The surface covered by the binder, on a bacterial DUF924 domain-containing protein, was formed by several helices and their adjoining loops. It combined a patch of aromatic and methionine side chains with a number of charged residues. The binder was a nanobody of 113 residues.

Target sequence: MTYQDILDFWFMGLDPDQHSPSKEQMGKWFRGGPELDQILRDDYSGTLEKAKSGELDAWAQTPEGLGALIIVLDQFPRNIFRGKPEAFSYDPIALKWAKHGIQNGFSLKVHPLLTTFMYLPLEHSESLEDQELCVKLMRELCEKANPDARETYEGFVDYAVKHHEIIAEFGRFPHRNHILGRENTPAETEFLKRDDVHFGQKVSTSR

Starting nanobody sequence: QVQLQESGGGLVQPGGSLRLSCAASGTISKIFLMGWYRQAPGKERELVASIFSNGITLYAESVEGRFTISRDNVKNTLYLQMNSLKPEDTAMYYCRDVFGSSWGQGTQVTVSS

Structure prediction before any mutation:
């Protein structure tokens, strides 16, 4: 498994001159589904464990290799371990690599759609400082976006702002509480009645 | 925080058309992915049409070419235009944020043979 294999899988081709994502890309990345979860579980669980163990750290020597490593650590657990605590357990490692790419400039040396994924570990952090940085970086990316893609990057900004508002209010993501065995506060219980706060991690129960 | 309510269902002959509406109590332009689901008796719910905040639409293979999802961000309403209806389209239809967890009452579509 090479980092190019990960990028080929995740992006299904990413033309340097492409501005907006294709419907196939958006569907894979953000709608997902049980079929994608199963493919990732069957074919990429071994790669995820190698990434966690440090066996793939050499990927971080290039901008694209670092992007692939971040996607494996941040995105794949959310599919492989949907509804389980392990979905979030790779986040500290993914966050470390995301910050590395920001600090060494690698996150801006790739296609802007890959840059977006390299920022997502910040969006998943329960640190308000990381959330503020994510919103700032997503806004900067949107400002530089080709006009044809502006609505796409505005959507990324809006999603980042939503995550930030949750951490600003609660200091953590209440939608993770049930999965992680954390008790809700009364305010979090009321908040979780909203439909738009579960981010694709809700098991099939209403509570 | 947006509350959604489905309407527009009914009884229709095969080959007919219906337009479903999903009225929102708030701004839907910021909902990243909205969708229409359906559930026939004894079957699991399935996502049949969805729309991203950037306007990209996705369809289940069973309805592609016959159903059209759209939204009106001014009226905060999501629509499902259903053409060339078949008896297999008979189901309770629901709209929601795809990443949400709650289901409304839905609206019944019945296509009689």
């Amino acid at each position: 498994m090479t980092y190019q294999d990960i990028l080929d899988f995740w992006f299904m081709g990413l033309d340097p001159d492409q501005h907006s994502p294709s419907k196939e890309q958006m569907g894979k990345w953000f709608r997902g589904g049980p079929e994608l979860d199963q493919i990732l579980r069957d074919d990429y669980s071994g790669t995820l464990e190698k990434a966690k163990s440090g066996e793939l750290d050499a990927w971080a020597q290039t901008p694209e290799g670092l992007g692939a490593l971040i996607i494996v650590l941040d995105q794949f657990p959310r599919n492989i371990f949907r509804g389980k605590p392990e979905a979030f357990s790779y986040d500290p490692i993914a966050l470390k690599w995301a910050k590395h790419g920001i600090q060494n400039g690698f996150s801006l040396k790739v296609h802007p759609l890959l840059t977006t994924f390299m920022y997502l570990p910040l969006e998943h952090s329960e640190s308000l400082e990381d959330q503020e940085l994510c919103v700032k970086l997503m806004r900067e990316l949107c400002e530089k976006a080709n006009p044809d893609a502006r609505e796409t990057y505005e959507g990324f900004v809006d999603y980042a702002v939503k995550h930030h508002e949750i951490i600003a209010e609660f200091g953590r993501f209440p939608h993770r509480n049930h999965i992680l065995g954390r008790e809700n506060t009364p305010a979090e219980t009321e908040f979780l009645k909203r439909d738009d706060v579960h981010f694709g991690q809700k098991v099939s129960t209403s509570r | 925080q947006v509350q959604l309510q489905e309407s527009g269902g009914g009884l229709v002959q095969p080959g007919g058309s219906l337009r479903l509406s999903c009225a929102a109590s708030g701004t839907i332009s910021k909902i990243f992915l909205m969708g229409w689901y359906r559930q026939a008796p004894g079957k699991e719910r399935e996502l049949v049409a969805s729309i991203f905040s950037n306007g990209i639409t996705l369809y289940a293979e069973s309805v592609e070419g016959r159903f059209t999802i759209s939204r009106d961000n001014v009226k905060n309403t999501l629509y499902l235009q259903m053409n060339s209806l078949k008896p297999e389209d008979t189901a309770m239809y629901y709209c929601r944020d795809v990443f949400g967890s709650s289901w409304g009452q839905g609206t019944q579509v019945t296509v009689s043979s």

All structures and binding effects described here were predicted by computation, and none was measured in a laboratory. Residues are numbered sequentially along each chain, not by an antibody scheme. Each mutant was made from, and compared with, the best design at that point, called the parent.

The F52L+L58Y mutant probably bound the target worse than the starting design. In the binder's CDR2, F52 had rested on target M26 and F30, and L58 on target K23 and R31. The mutant could not be placed reliably on the target. A leucine at 52 may have covered the hydrophobic patch less well than a ring, but the effects of the two mutations could not be separated. Neither was kept.

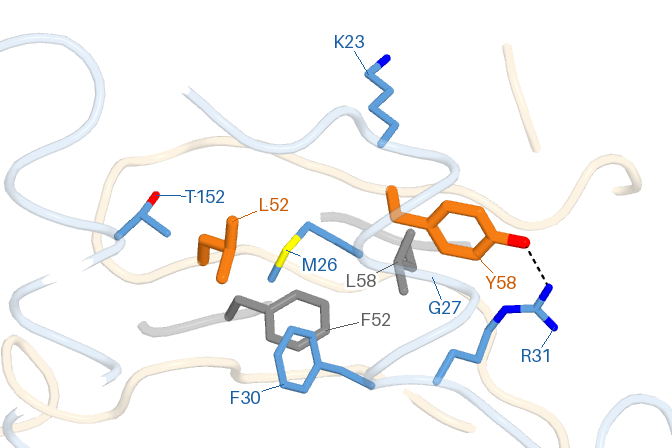
F52L+L58Y near target K23, M26, F30 and R31, with old side chains in gray, new ones in orange and target residues in blue. Throughout, dashed lines are the polar contacts of just the one model drawn; the text follows the consensus of the predictions, so the two can differ.

The F32L mutation was predicted to be affinity-reducing and was dropped. Binder F32, in CDR1, had lain against target F30, G155, F156 and Y159, and no dependable binding arrangement emerged with leucine. A helical glycine leaves room for a flat ring to approach closely, so a branched leucine plausibly fitted this aromatic site less well.

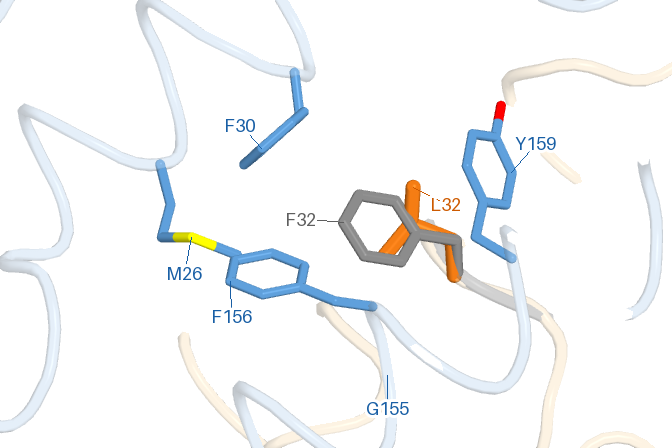
F32L laid onto the parent's pose, beside target F30, G155, F156 and Y159.

With F99Y, predicted binding to the target became far better. In CDR3, F99 had contacted target F199 and G200. The tyrosine preserved those contacts, added packing against target Y159 and hydrogen-bonded to the backbone of target F30, while its own backbone bonded to that of target H198. Binder D97 also gained a salt bridge to target K162. The added hydroxyl appeared to provide a polar anchor at no cost to ring packing. This mutant became the parent.

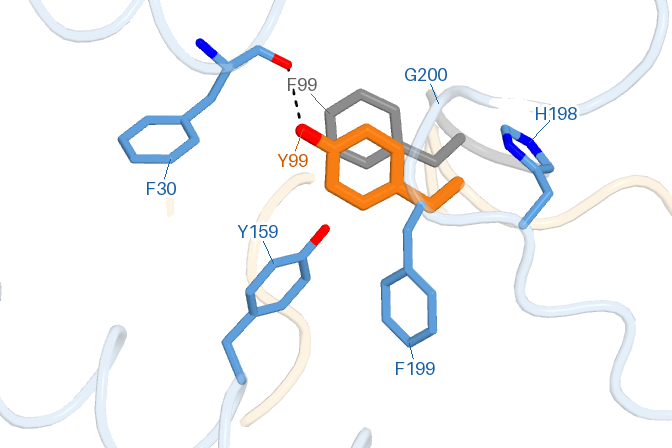
F99Y among target F30, Y159, H198, F199 and G200.

When F32L was made in this new background, the modelled association with the target was far weaker than in the parent. Binder F32 had still occupied the site formed by target F30, G155, F156 and Y159, and leucine again left the position of the binder uncertain. The gain in CDR3 evidently had not made the CDR1 ring dispensable, and F32 stayed.

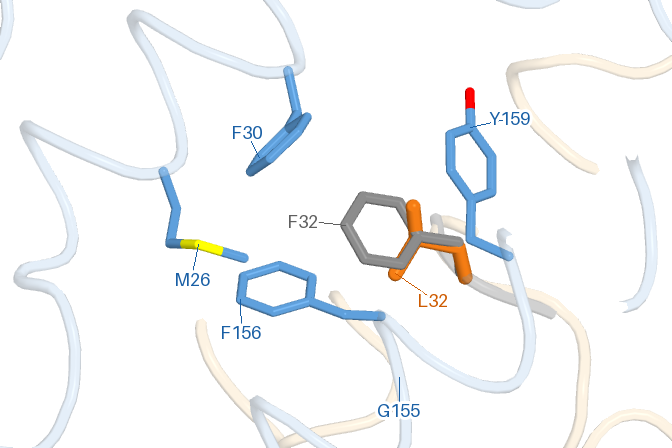
F32L superposed on the pose of the Y99 parent, near target F30, G155, F156 and Y159.

The computed effect of S101N on affinity was strongly beneficial. In CDR3, S101 had touched target D196, whereas N101 lay against target R194, and the binder shifted on the surface. Binder F32 gained contact with target M26 and a backbone hydrogen bond to target D158, and binder K30 moved from target D158 to E154. Binder L47 and N54 lost their packing against target R31 and E151, respectively. The benefit may have come from this reseating as much as from the amide itself. S101N was carried forward.

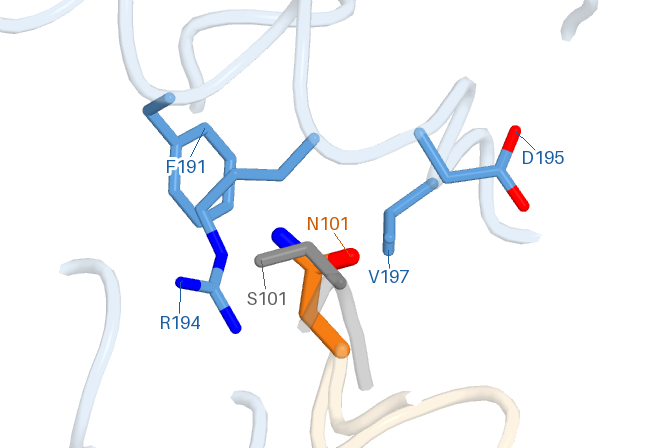
S101N with the old binder laid onto the new pose, near target F191, R194, D195 and V197.

The I56V mutant probably bound the target far worse and was discarded. Binder I56, in CDR2, had been wedged against target K23 and M26, but the valine mutant gave no trustworthy complex. Valine is only one carbon smaller, which suggested that the full reach of isoleucine was needed to meet the methionine and the aliphatic part of the lysine.

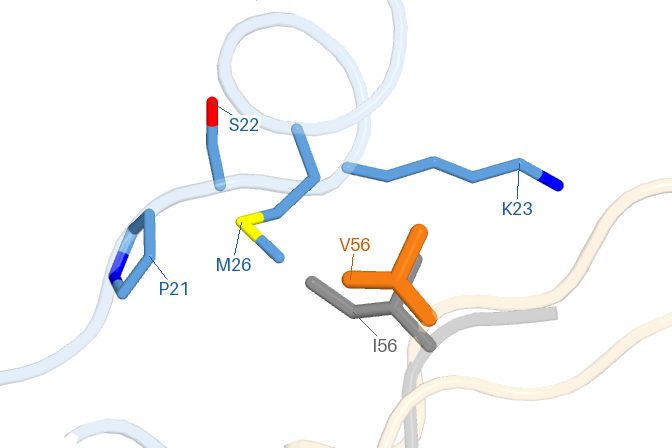
I56V overlaid on the parent's pose, beside target P21, S22, K23 and M26.

F32H was classed as strongly affinity-reducing in the prediction. The binder's phenylalanine had by now contacted target M26, F30, G155, F156 and Y159, with a backbone hydrogen bond to D158. With histidine, the binding mode was unresolved. Together with the leucine results, this implied that the site needed a side chain both aromatic and strongly hydrophobic. F32 was retained.

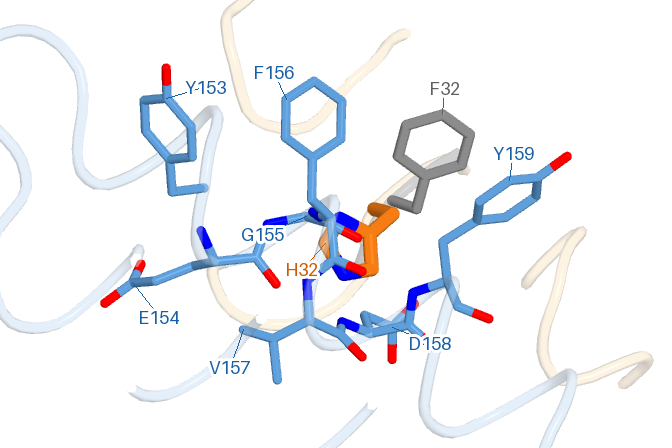
F32H laid onto the parent's pose, alongside target G155, F156, D158 and Y159.

For L33E+L58F, modelled binding to the target improved. In CDR1, L33 had made no consistent contact in the parent, whereas E33 formed a salt bridge with target R31. In CDR2, L58 had reached only target R31, whereas F58 spread across K23, M26, G27 and R31. The same arginine gained a hydrogen bond from binder S50 and packing from binder F52. Charge pairing and wider ring coverage were both plausible contributors, although neither mutation was tested alone. Both entered the parent.

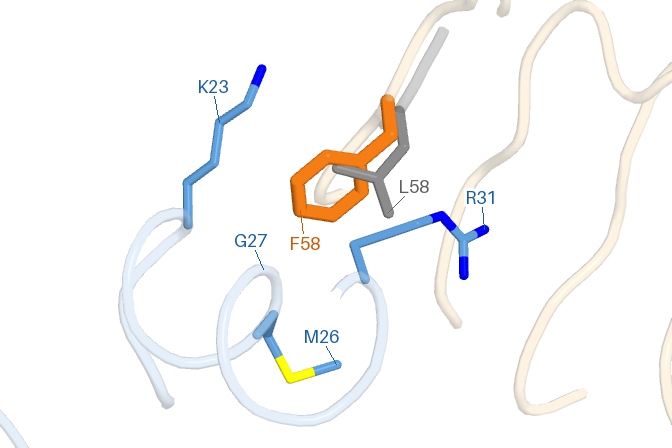
L58F, from the double mutant, with target K23, M26, G27 and R31.

In the N54R mutant, the predicted interaction was far weaker than in the parent. Binder N54, in CDR2, had sat against target T152 and hydrogen-bonded to it, and no well-defined complex was obtained with arginine. Although the acidic target E151 was nearby, a long cationic side chain presumably could not replace a compact amide at such short range. The mutation was dropped.

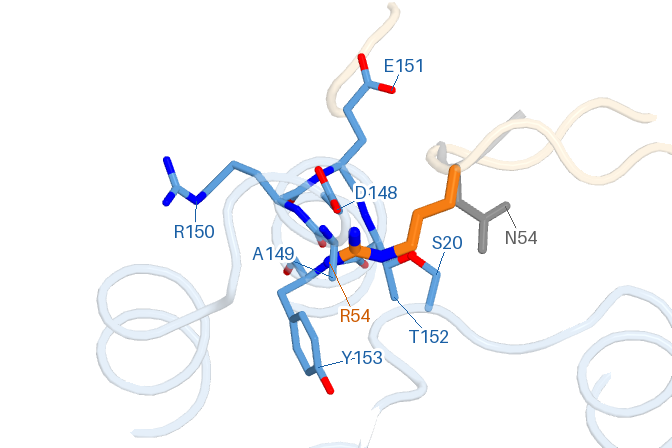
N54R superposed on the parent's pose, near target R150, E151 and T152.

The expected effect of F58V on affinity was detrimental. Valine kept the contact with target R31 but no longer reached K23, M26 or G27. Binder S50 and F52 lost their interactions with target R31, and the backbone of binder T57 lost its hydrogen bond to target K23. This single mutation indicated that the ring contributed in its own right, perhaps partly by holding its neighbours in place. F58 was kept.

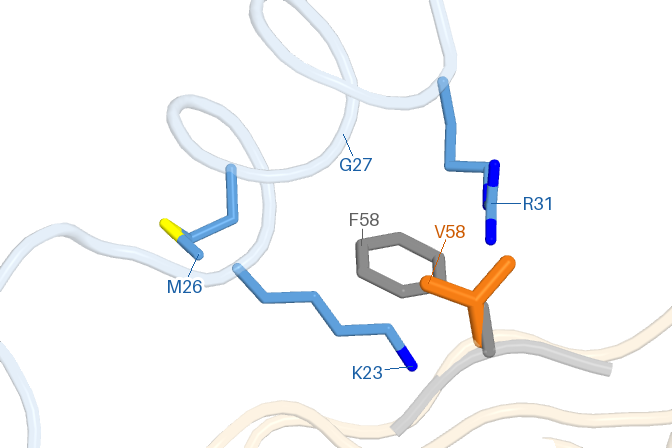
F58V beside target K23, M26, G27 and R31.

The K30G mutant probably bound about as well as the parent and was not adopted. Binder K30, in CDR1, had leaned on target E154, while glycine only grazed E154, G155 and D158. A salt bridge from binder framework R71 to target E151 disappeared, as did the contact of binder N101 with target D195, but binder Y99 gained contact with target K162. The lysine at 30 seemed to contribute little overall.

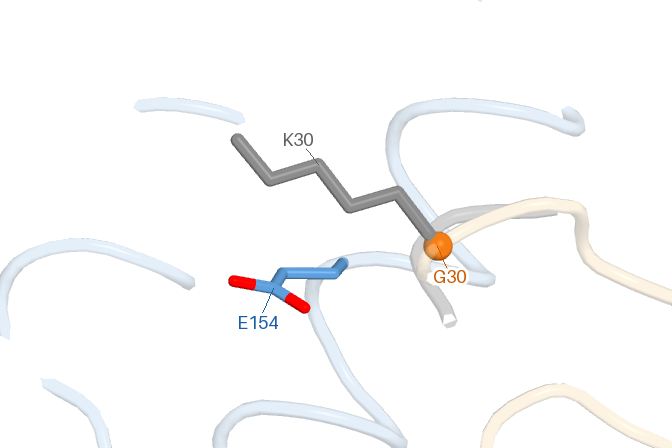
K30G next to target E154.

The F58Y+G100N pair was predicted to reduce affinity and was set aside. Of the four-residue stretch of target surface formed by K23, M26, G27 and R31, binder Y58 retained only R31. The supporting interactions of binder S50, F52 and T57 were lost, as with valine, although Y99 gained contact with target K162. In CDR3, position 100 exchanged a marginal contact with target K162 for one with D195. A poorly accommodated hydroxyl at 58 was a plausible cause, but G100N could not be excluded.

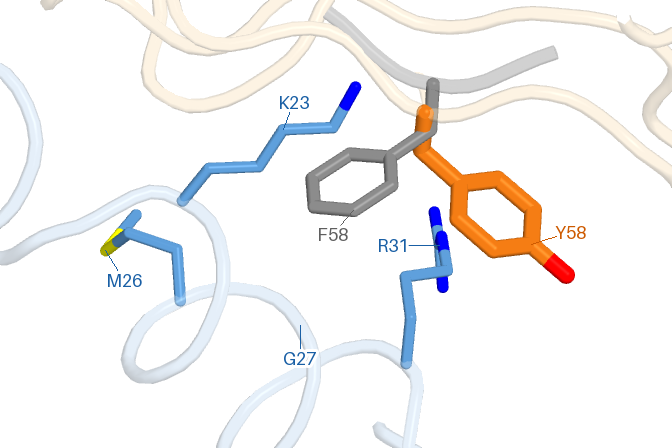
F58Y, from the double mutant, beside target K23, M26, G27 and R31.

With V98I, computed binding stayed about where it was. In CDR3, V98 had only brushed target D195, and isoleucine came just within reach of target R31. Binder F52 and N101 lost contact with target R31 and D195, respectively, at no evident cost. The extra carbon apparently found little to engage, and the parent was unchanged.

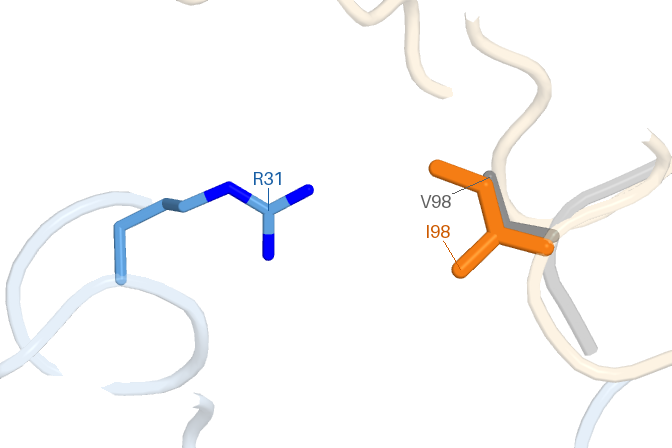
V98I with target R31.

In the N101H mutant, modelled binding was about as strong as in the parent. Binder N101 had contacted target R194 and D195. Histidine instead lay against target I166 and F191 and made a backbone hydrogen bond to R194. Binder Y99 gained contact with target K162, while binder F52 lost it with target R31. One set of interactions seemed to have been traded for another of similar value, and N101 remained.

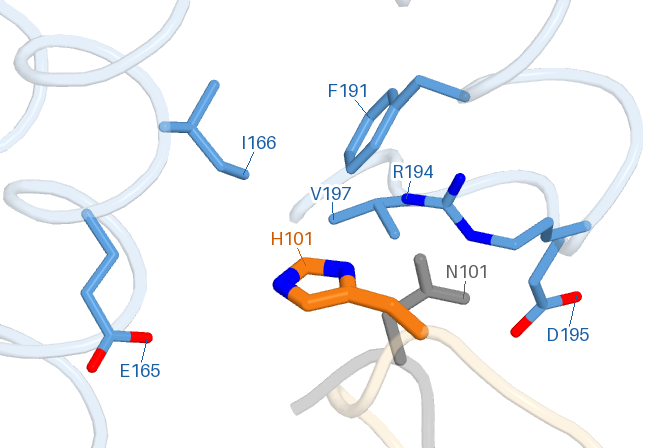
N101H among target I166, F191, R194 and D195.

No appreciable effect on affinity was predicted for S53T. Both side chains at this CDR2 position hydrogen-bonded to the backbone of target E151, and threonine also touched target G155. Binder Y99 and W103 gained packing against target K162 and R194, respectively, while binder K30 left target E154 and binder R71 lost its salt bridge. The conserved hydroxyl probably explained the tolerance. The parent kept serine.

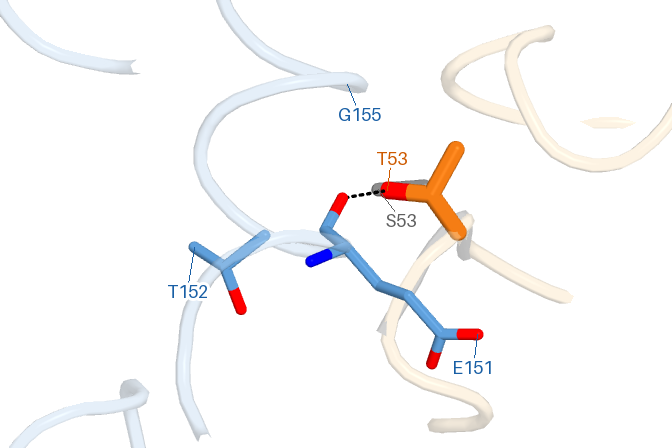
S53T near target E151, T152 and G155.

The S29T mutant and the parent probably bound the target about equally. In CDR1, S29 had scarcely reached target E151, whereas threonine rested against it. An added methyl group beside a charged side chain would be expected to offer little, and the mutation was not taken forward.

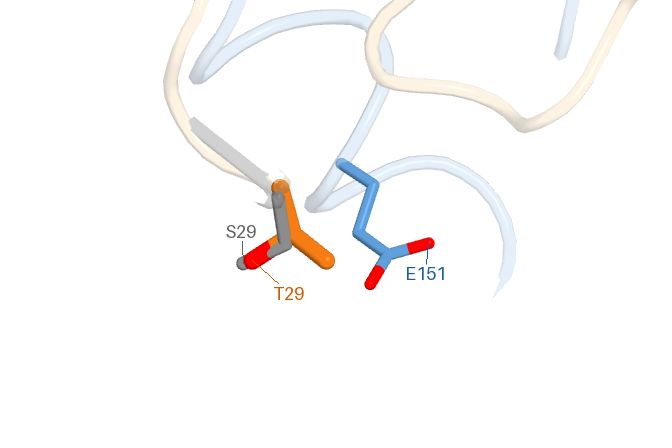
S29T beside target E151.

V98A was computed to be affinity-neutral and was not retained. Alanine gave up the faint contact of valine with target D195. Binder F32 and N101 lost packing against target M26 and D195, respectively, and binder Y99 gained it against target K162. The tolerance of both alanine and isoleucine suggested that position 98 carried little of the interface.

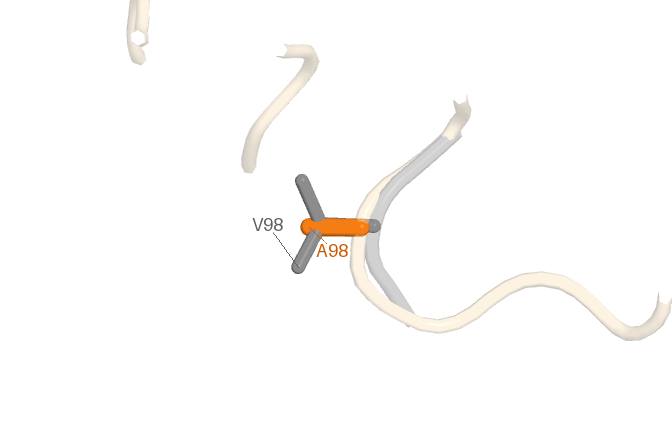
V98A, with no target residue close enough to be drawn.

In the case of S53Y, predicted binding became far worse. Tyrosine replaced the serine's hydrogen bond to the backbone of target E151 with packing against target E151 and T152 and a hydrogen bond to T152. The binder shifted, however: its F32 lost contact with target Y159 and the backbone bond to target D158, and its K30 left target E154. Since threonine had been tolerated, the bulk of the ring probably displaced CDR1. The mutation was discarded.

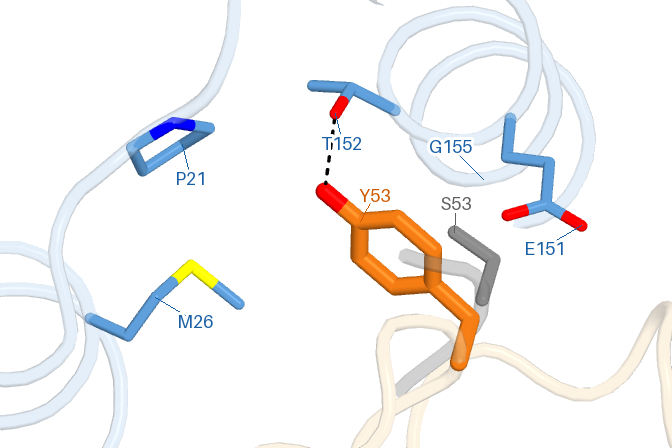
S53Y near target M26, E151, T152 and G155.

The best design overall was L33E+L58F+F99Y+S101N. It was predicted to bind far better than the starting nanobody, and its interface was modelled with confidence.

Final nanobody sequence: QVQLQESGGGLVQPGGSLRLSCAASGTISKIFEMGWYRQAPGKERELVASIFSNGITFYAESVEGRFTISRDNVKNTLYLQMNSLKPEDTAMYYCRDVYGNSWGQGTQVTVSS

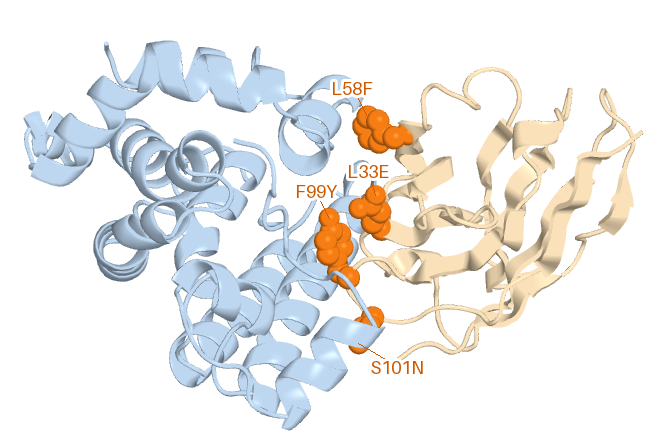
The whole final complex, with the target in pale blue, the binder in pale orange and side chains that differ from the start as orange spheres.

Taken together, the predictions favored large hydrophobic side chains over the target patch around M26, G27, F30, G155, F156 and Y159. On the binder, these were phenylalanine at 32 and 58, isoleucine at 56 and probably phenylalanine at 52, which was changed only in a pair. Tyrosine was strongly preferred to phenylalanine at 99, where it lay against target Y159 and F199, although its initial hydrogen bonds were not seen in the final complex.

Around this core, the predictions favored matched polar residues on the binder: a small hydroxyl side chain at 53 for the backbone of target E151, asparagine at 54 for target T152, and asparagine or histidine at 101 near target R194. Glutamate at 33, facing target R31, was favored in combination with F58. Binder positions 29, 30 and 98 tolerated the mutations tried without benefiting from them. The changes to avoid, by prediction, were smaller side chains at 32, 56 or 58, a more polar ring at 32 and possibly at 58, and bulky replacements such as tyrosine at 53 or arginine at 54.